User: The target is NrdH-redoxin: MNTENQILFYGVNWCGDCKRSKQIFSEMQVPYVWYDLDKNSRAVEFVKSVNQGMRRVPTIVFPDGSMLMEPRDEVLRAKLQEFQR

The starting binder is a nanobody: DVQLVESGGGLVQAGGSLRLSCAASGFISEVDYMYWGRQAPGKGREWVSGIIWFNGVKAYASSVKGRFTISRDNAKNTLYLQMNNLKPEDTALYYCAKRDYYRGRVDYWGQGTQVTVSS

Backbone model:
């Protein structure tokens, strides 16, 4: 029921980068809300608007308003550790 | 561009409550991130709470979670911060801000409203 401090994960199921990032969330036991661009046209609009018109996936929005787009694994892990504290 | 005007600050005793308002006089995109920050004397700016305008997802700094509640009124283009169980360490200039992701993630912020919590 608590929808606060959620990490928002925009992507598609067939994307290798998205799969790798999802695995990192799973390994670190960090929950996220999944937005499937193949099923959600508003999610596509959002991703394009925050990426200068480009459909960059994964796009990950953190509770403090910061974002990672197509992050390297090391960058994502570091960011997630920051929010687990 | 947008103008942000904060109000509702003041002097309050520890344990008390205040409700801050931030009136926006301009366009707020669904992709915008709206937030409250604060700055205590001699300290840097600290993020307090934010809301994604698009889906209304709220977030709080650990220091205020459970005591502060962010909310919005879309019809009035206004962001609120309900502050309960205030502590002297909450004393700060509170400012409202908008992060415009579309225009290169530039933050716009108001002048702030002072909150002073006496023991």

What is the site like?

Advisor: On the target, it spans a helical stretch including Arg42, Glu45, Phe46, Ser49 and Val50, strand residues such as Leu8, Tyr35, Gly65 and Met67, and loops around Asn5, Pro63 and Asp64. Numbering is sequential along each chain, with no antibody scheme. All structures and binding outcomes here are computed rather than measured. Each trial edits the nanobody, working from the best design so far, called the baseline.

User: Is Tyr33 to Arg with Tyr102 to Phe an upgrade over the starting design?

Advisor: No, it's a predicted downgrade. The binder gains a positive charge in CDR1, its first binding loop, and loses a hydroxyl in CDR3. Neither design is placed reliably on the target, so contacts cannot explain the result.

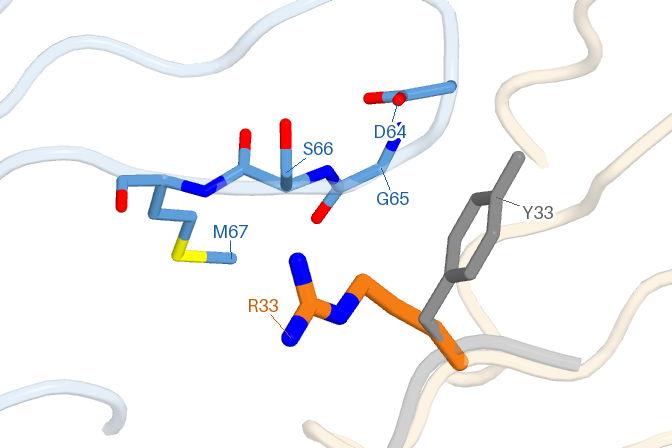
Tyr33 to Arg near target Asp64 and Met67, with the old binder laid onto the new pose, the old side chain gray, the new one orange and target residues blue. Dashes in these pictures mark polar contacts in a single prediction; a bond that most other predictions lack is treated as absent in the text.

User: How does Ala59 to Tyr with Tyr101 to Met compare with the baseline in affinity?

Advisor: It falls short in predicted affinity. CDR2 gains a bulky ring while CDR3 trades one for a flexible chain, and the binding position stays uncertain.

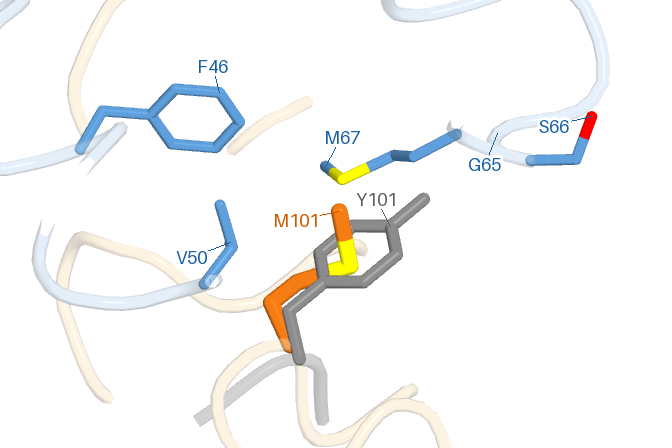
Tyr101 to Met beside target Phe46, Val50 and Met67.

User: How would you characterise the impact on the bound state of Ile52 to Arg, Phe54 to Leu, Tyr101 to Arg and Tyr102 to Arg?

Advisor: The modelled bound state is destabilised. These edits remove aromatic surface and add considerable positive charge across CDR2 and CDR3, but no trustworthy structure shows which change matters.

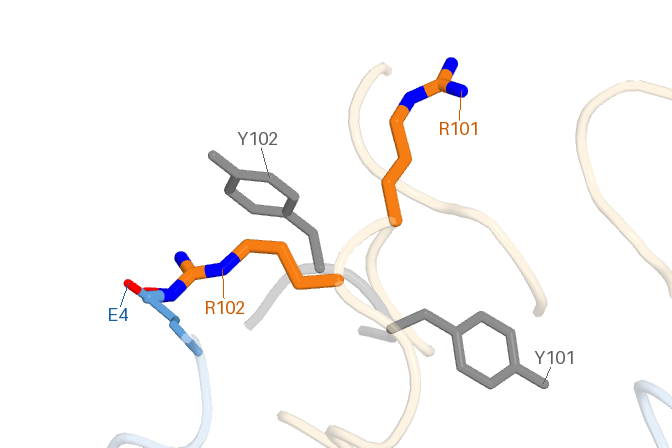
Tyr101 to Arg and Tyr102 to Arg with target Glu4, the old binder laid onto the new pose.

User: Are Tyr33 to Asn, Phe54 to Arg, Val57 to Tyr and Lys58 to Arg an upgrade together?

Advisor: No, they're a computed downgrade. Polar side chains replace rings at binder positions 33 and 54, while 57 grows larger. The interface remains unresolved.

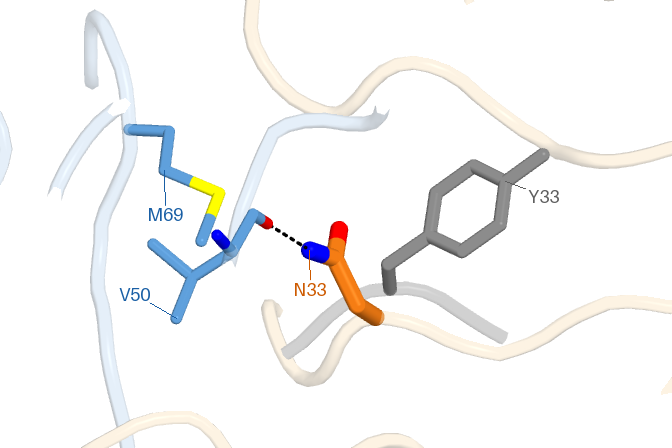
Tyr33 to Asn with target Val50 and Met69, the old binder laid onto the new pose.

User: How does Ala59 to Thr alone compare with the baseline?

Advisor: It is predicted to bind less well. Threonine's branched side chain may be awkward at this CDR2 position, though there are no dependable contacts to confirm that.

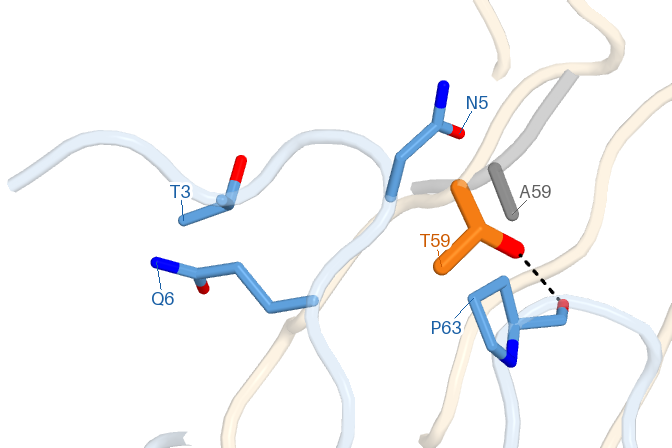
Ala59 to Thr near target Asn5, Gln6 and Pro63.

User: What does Tyr33 to Thr do to the bound state?

Advisor: It destabilises the predicted complex. Keeping a hydroxyl apparently does not make up for losing tyrosine's ring and reach, although the binder's placement is still unclear.

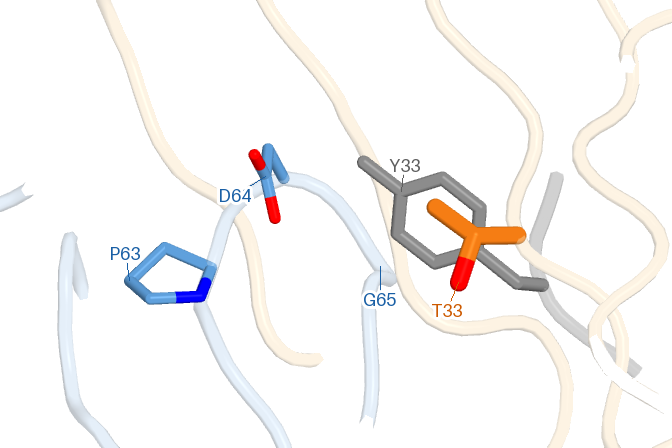
Tyr33 to Thr beside target Pro63, Asp64 and Gly65.

User: Is Lys58 to His with Ala59 to Met an upgrade?

Advisor: No, a downgrade is expected. CDR2 gives up lysine's charge and gains a longer side chain next door, without settling into a definite position on the target.

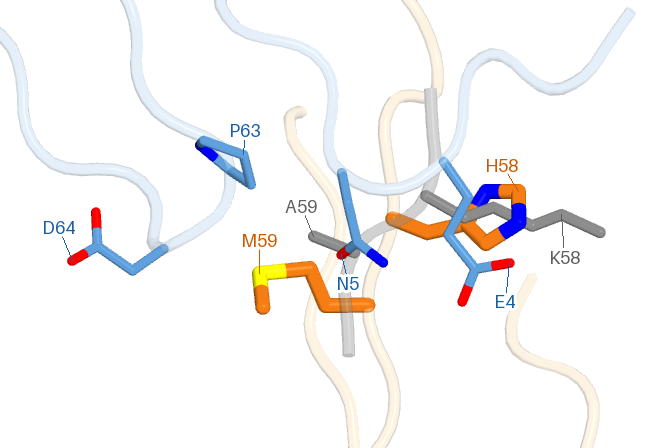
Lys58 to His and Ala59 to Met near target Glu4, Asn5 and Pro63.

User: How does Tyr101 to His compare in affinity?

Advisor: Its computed affinity falls below the baseline's. The smaller, more polar ring may offer less hydrophobic surface, but the geometry is too uncertain to say.

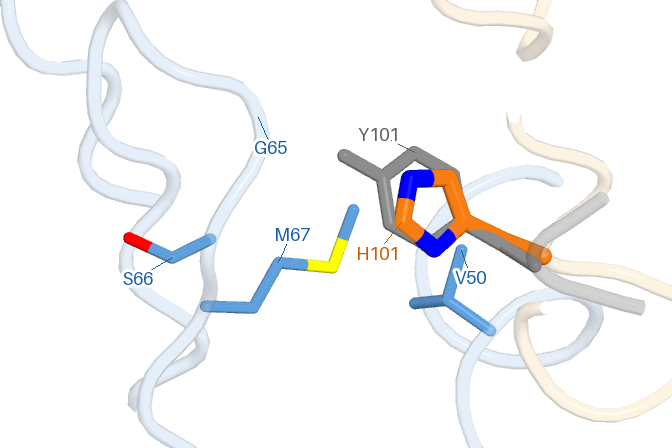
Tyr101 to His beside target Val50, Gly65 and Met67.

User: How do Phe54 to Asp and Ala59 to Leu affect the bound state?

Advisor: The bound state is predicted to be less stable, so the starting design remains the baseline. CDR2 swaps a ring for an acid and gains bulk at 59, again with no reliable contacts to interpret.

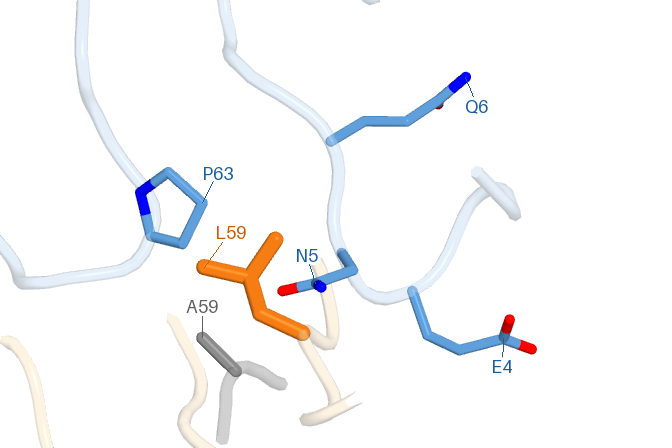
Ala59 to Leu near target Asn5, Gln6 and Pro63.

User: Is Ala59 to Ser with Arg99 to Lys an upgrade?

Advisor: Yes, it's a predicted upgrade, and both edits enter the baseline. The previously uncertain binder now has a defined position. Its Ser59 rests against target Asn5 and Pro63 and hydrogen-bonds to the Pro63 backbone, while its Lys99, in CDR3, meets target Gly65. Serine's small size and lysine's slimmer tip may both suit a close approach, but this trial cannot separate them.

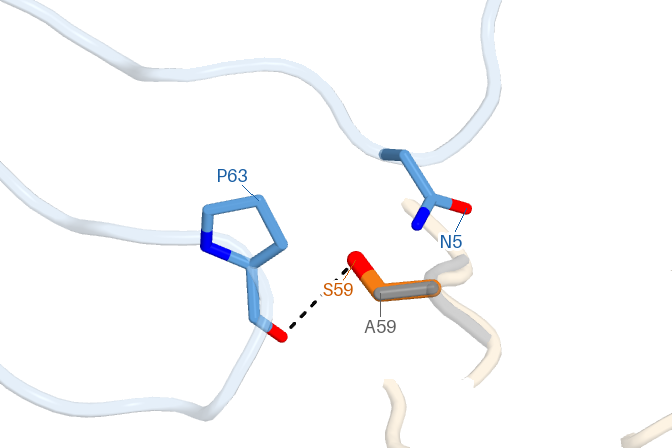
Ala59 to Ser beside target Asn5 and Pro63.

User: How does Ser59 to Ala with Tyr101 to Phe compare with this baseline?

Advisor: It matches it closely in predicted affinity, and neither edit is kept. Binder Ala59 still touches target Asn5 and Pro63 but loses the hydrogen bond. Binder Phe101 keeps tyrosine's packing against target Val50 and Gly65, loses its bond to the Gly65 backbone, and adds target Met67. Binder Tyr102 also reaches target Gln52. Extra packing may offset the lost bonds.

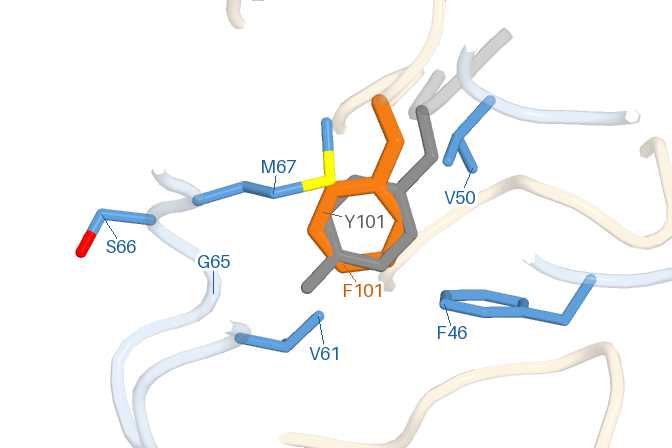
Tyr101 to Phe among target Val50, Gly65 and Met67.

User: What is the impact of Tyr33 to Lys, Ile52 to Leu, Tyr101 to Ser and Tyr102 to His?

Advisor: The modelled bound state is greatly destabilised. In the baseline, binder Tyr33 hydrogen-bonds to the target's Pro63 backbone and lies against its Asp64 and Gly65, while binder Tyr101 covers target Val50 and Gly65. Binder Ile52 and Tyr102 only graze the surface. The variant has no dependable placement, plausibly because the rings at 33 and 101 are gone, though no edit is isolated.

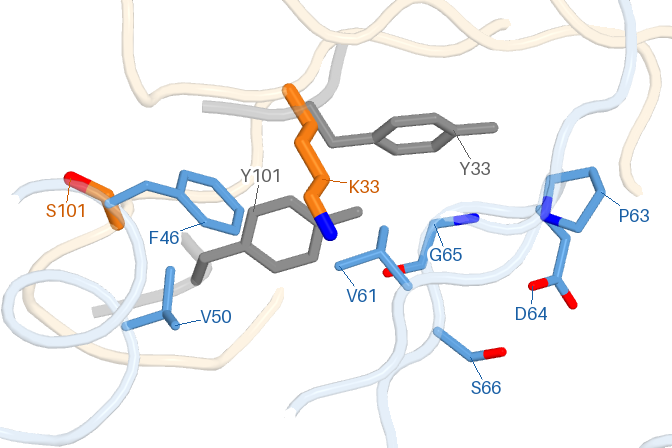
Tyr101 to Ser and Tyr33 to Lys near target Val50, Pro63 and Gly65, the variant laid onto the earlier design's pose.

User: Is Val31 to Leu with Tyr33 to His an upgrade?

Advisor: No, it's a large predicted downgrade. Binder Val31, in CDR1, sits against target Phe46 and Ser49 in the baseline, whereas the variant cannot be positioned with confidence. Leucine may crowd the helix, histidine may miss tyrosine's hydrogen bond, or both.

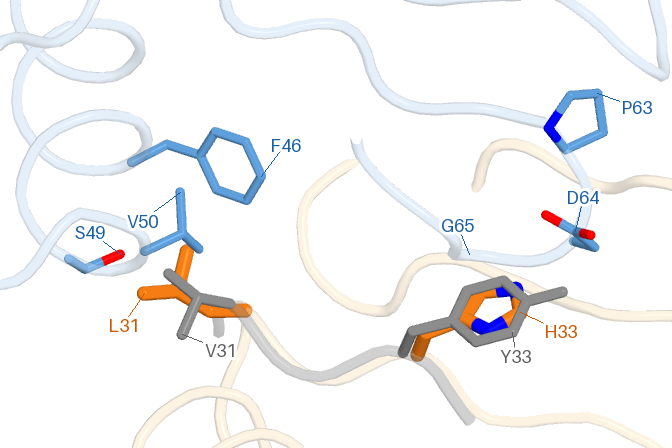
Val31 to Leu and Tyr33 to His with target Phe46, Ser49 and Pro63.

User: How does Val31 to Thr with Phe54 to Gln compare?

Advisor: It falls short of the baseline in modelled affinity. Binder Val31 and Phe54 both lean on the target helix, the latter at target Arg42. Making them polar may weaken that packing, but the variant's own contacts are uncertain.

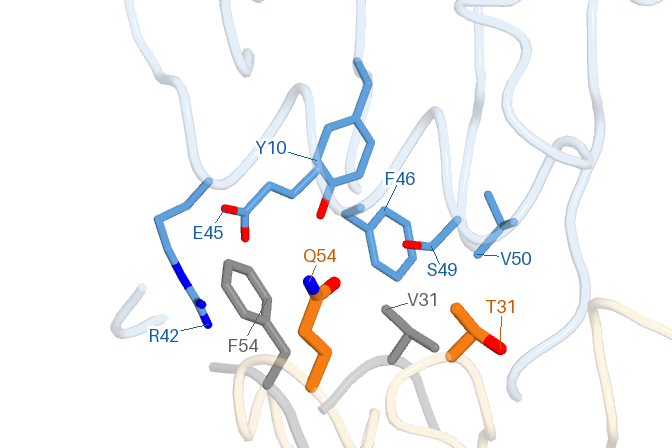
Val31 to Thr and Phe54 to Gln near target Arg42, Phe46 and Ser49.

User: How would you characterise the impact of Tyr102 to Ser?

Advisor: The computed bound state is stabilised, and Ser102 joins the baseline. Both tyrosine and serine merely brush target Ser49, so the contacts don't explain the gain. A large ring seems unnecessary at this CDR3 position.

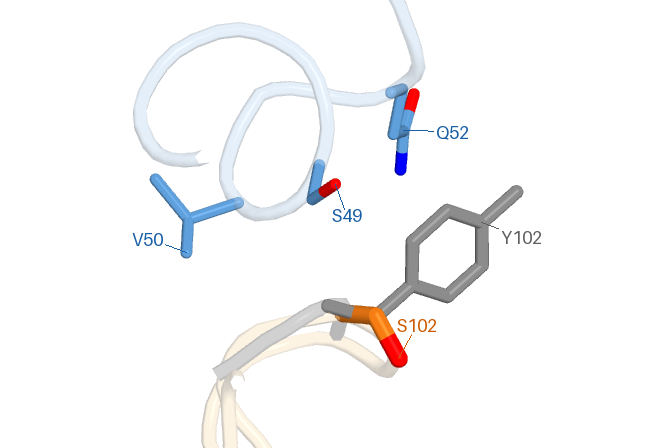
Tyr102 to Ser beside target Ser49, Val50 and Gln52.

User: Are Trp53 to Leu, Ser59 to Ala, Arg105 to Gly and Asp107 to Glu an upgrade?

Advisor: Yes, the set is a predicted upgrade and is carried forward. Binder positions 53 and 107 make no persistent target contact before or after, and Gly105 gives up arginine's contact with target Met69. Binder Ala59 sits against target Asn5 and Pro63 just like serine, which shows no hydrogen bond in the preceding baseline. The backbone of binder Phe54 gains a hydrogen bond to target Arg42. The loops may settle differently, but no single edit can take the credit.

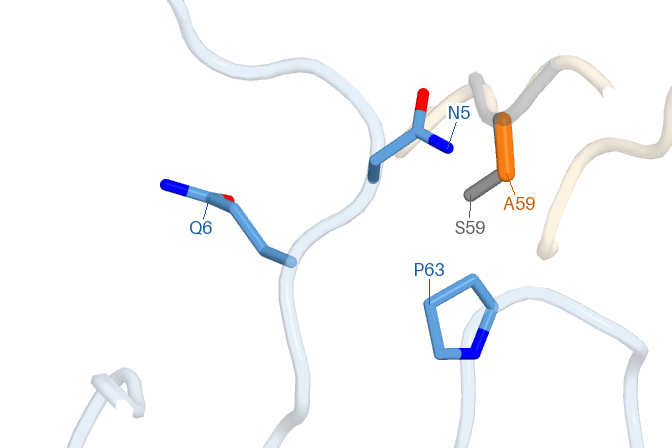
Ser59 to Ala near target Asn5, Gln6 and Pro63.

User: How does Asn55 to Val with Val57 to Leu compare?

Advisor: It outperforms the baseline in predicted affinity, and both CDR2 edits are kept. Binder position 55 exchanges a hydrogen bond to target Tyr35 for packing against target Leu8 and Phe46. Binder position 57 goes from resting on target Leu8 to skimming it and nearby residues. Covering that hydrophobic patch with valine is a plausible reason, although leucine may contribute.

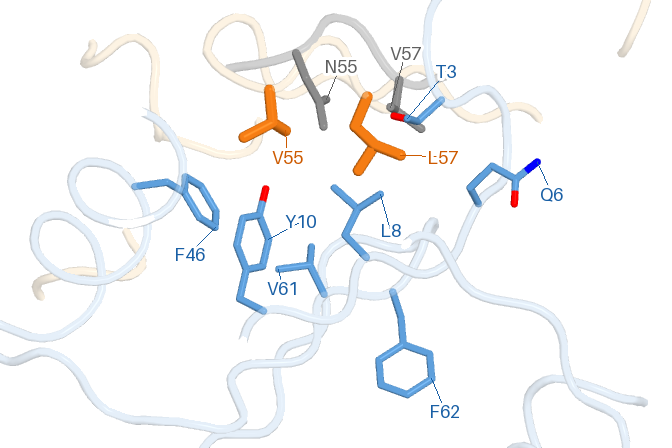
Asn55 to Val and Val57 to Leu among target Leu8, Phe46 and Val61.

User: What do Val31 to Phe and Val55 to Asp do to the bound state?

Advisor: They strongly destabilise it in the prediction. Binder Phe31 keeps contact with target Phe46 and Ser49 but trades target Val50 for Glu45. Binder Asp55 hydrogen-bonds to target Tyr35 and leaves the Leu8 and Phe46 patch. Binder Glu30 gains a salt bridge with target Arg42 but also nears the like-charged target Glu45, with which binder Phe54 loses contact. Binder Leu57 now presses on target Leu8. Lost hydrophobic packing and charge repulsion probably outweigh the new contacts.

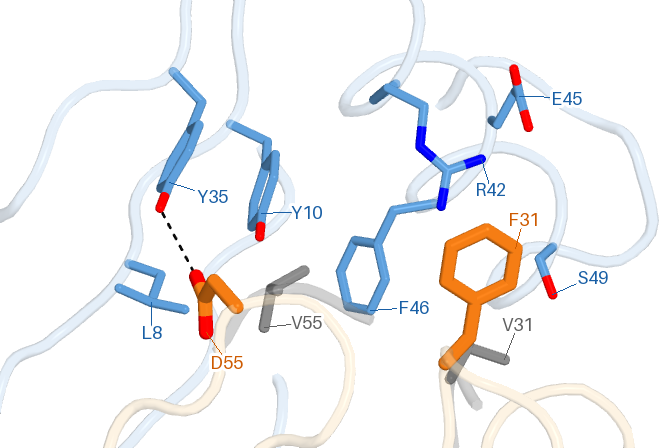
Val31 to Phe and Val55 to Asp with target Leu8, Tyr35, Glu45 and Phe46.

User: Which design ranks best overall?

Advisor: It carries Trp53 to Leu, Asn55 to Val, Val57 to Leu, Arg99 to Lys, Tyr102 to Ser, Arg105 to Gly and Asp107 to Glu. It has a confidently modelled interface and is predicted to bind far better than the start.

Its sequence is: DVQLVESGGGLVQAGGSLRLSCAASGFISEVDYMYWGRQAPGKGREWVSGIILFVGLKAYASSVKGRFTISRDNAKNTLYLQMNNLKPEDTALYYCAKKDYSRGGVEYWGQGTQVTVSS

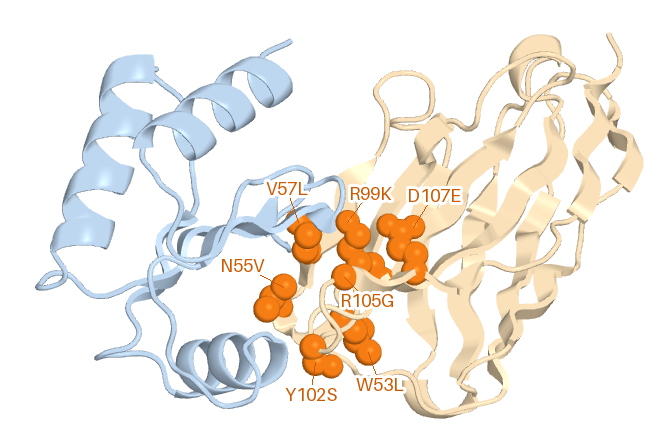
The final complex, with the target pale blue, the binder pale orange and side chains that differ from the start as orange spheres.

User: What does this target want from a binder?

Advisor: The predictions favor compact hydrophobic side chains at binder positions 31 and 55, with Val31 against target Phe46, Ser49 and Val50, and Val55 against target Leu8 and Phe46. They also favor aromatic rings at 33, 54 and 101. Binder Tyr33 hydrogen-bonds to the target backbone at Pro63 and Asp64, and binder Phe54 lies along target Arg42, Glu45 and Phe46. Binder Tyr101 covers target Val50, Gly65 and Met67, where phenylalanine appears tolerable too.

Binder position 59 seems best kept small, as alanine or serine, beside target Asn5 and Pro63. Around it, the backbone of binder Gly56, Lys58 and Tyr60 hydrogen-bonds to the target's N-terminal loop. At the edge of the interface, serine is favored over tyrosine at binder position 102.

The predictions discourage smaller or charged replacements for binder Tyr33 and Tyr101, and bulk at 59. They also weigh against larger or polar residues at 31, polar ones at 54 and an acid at 55, though those warnings rest on combined edits.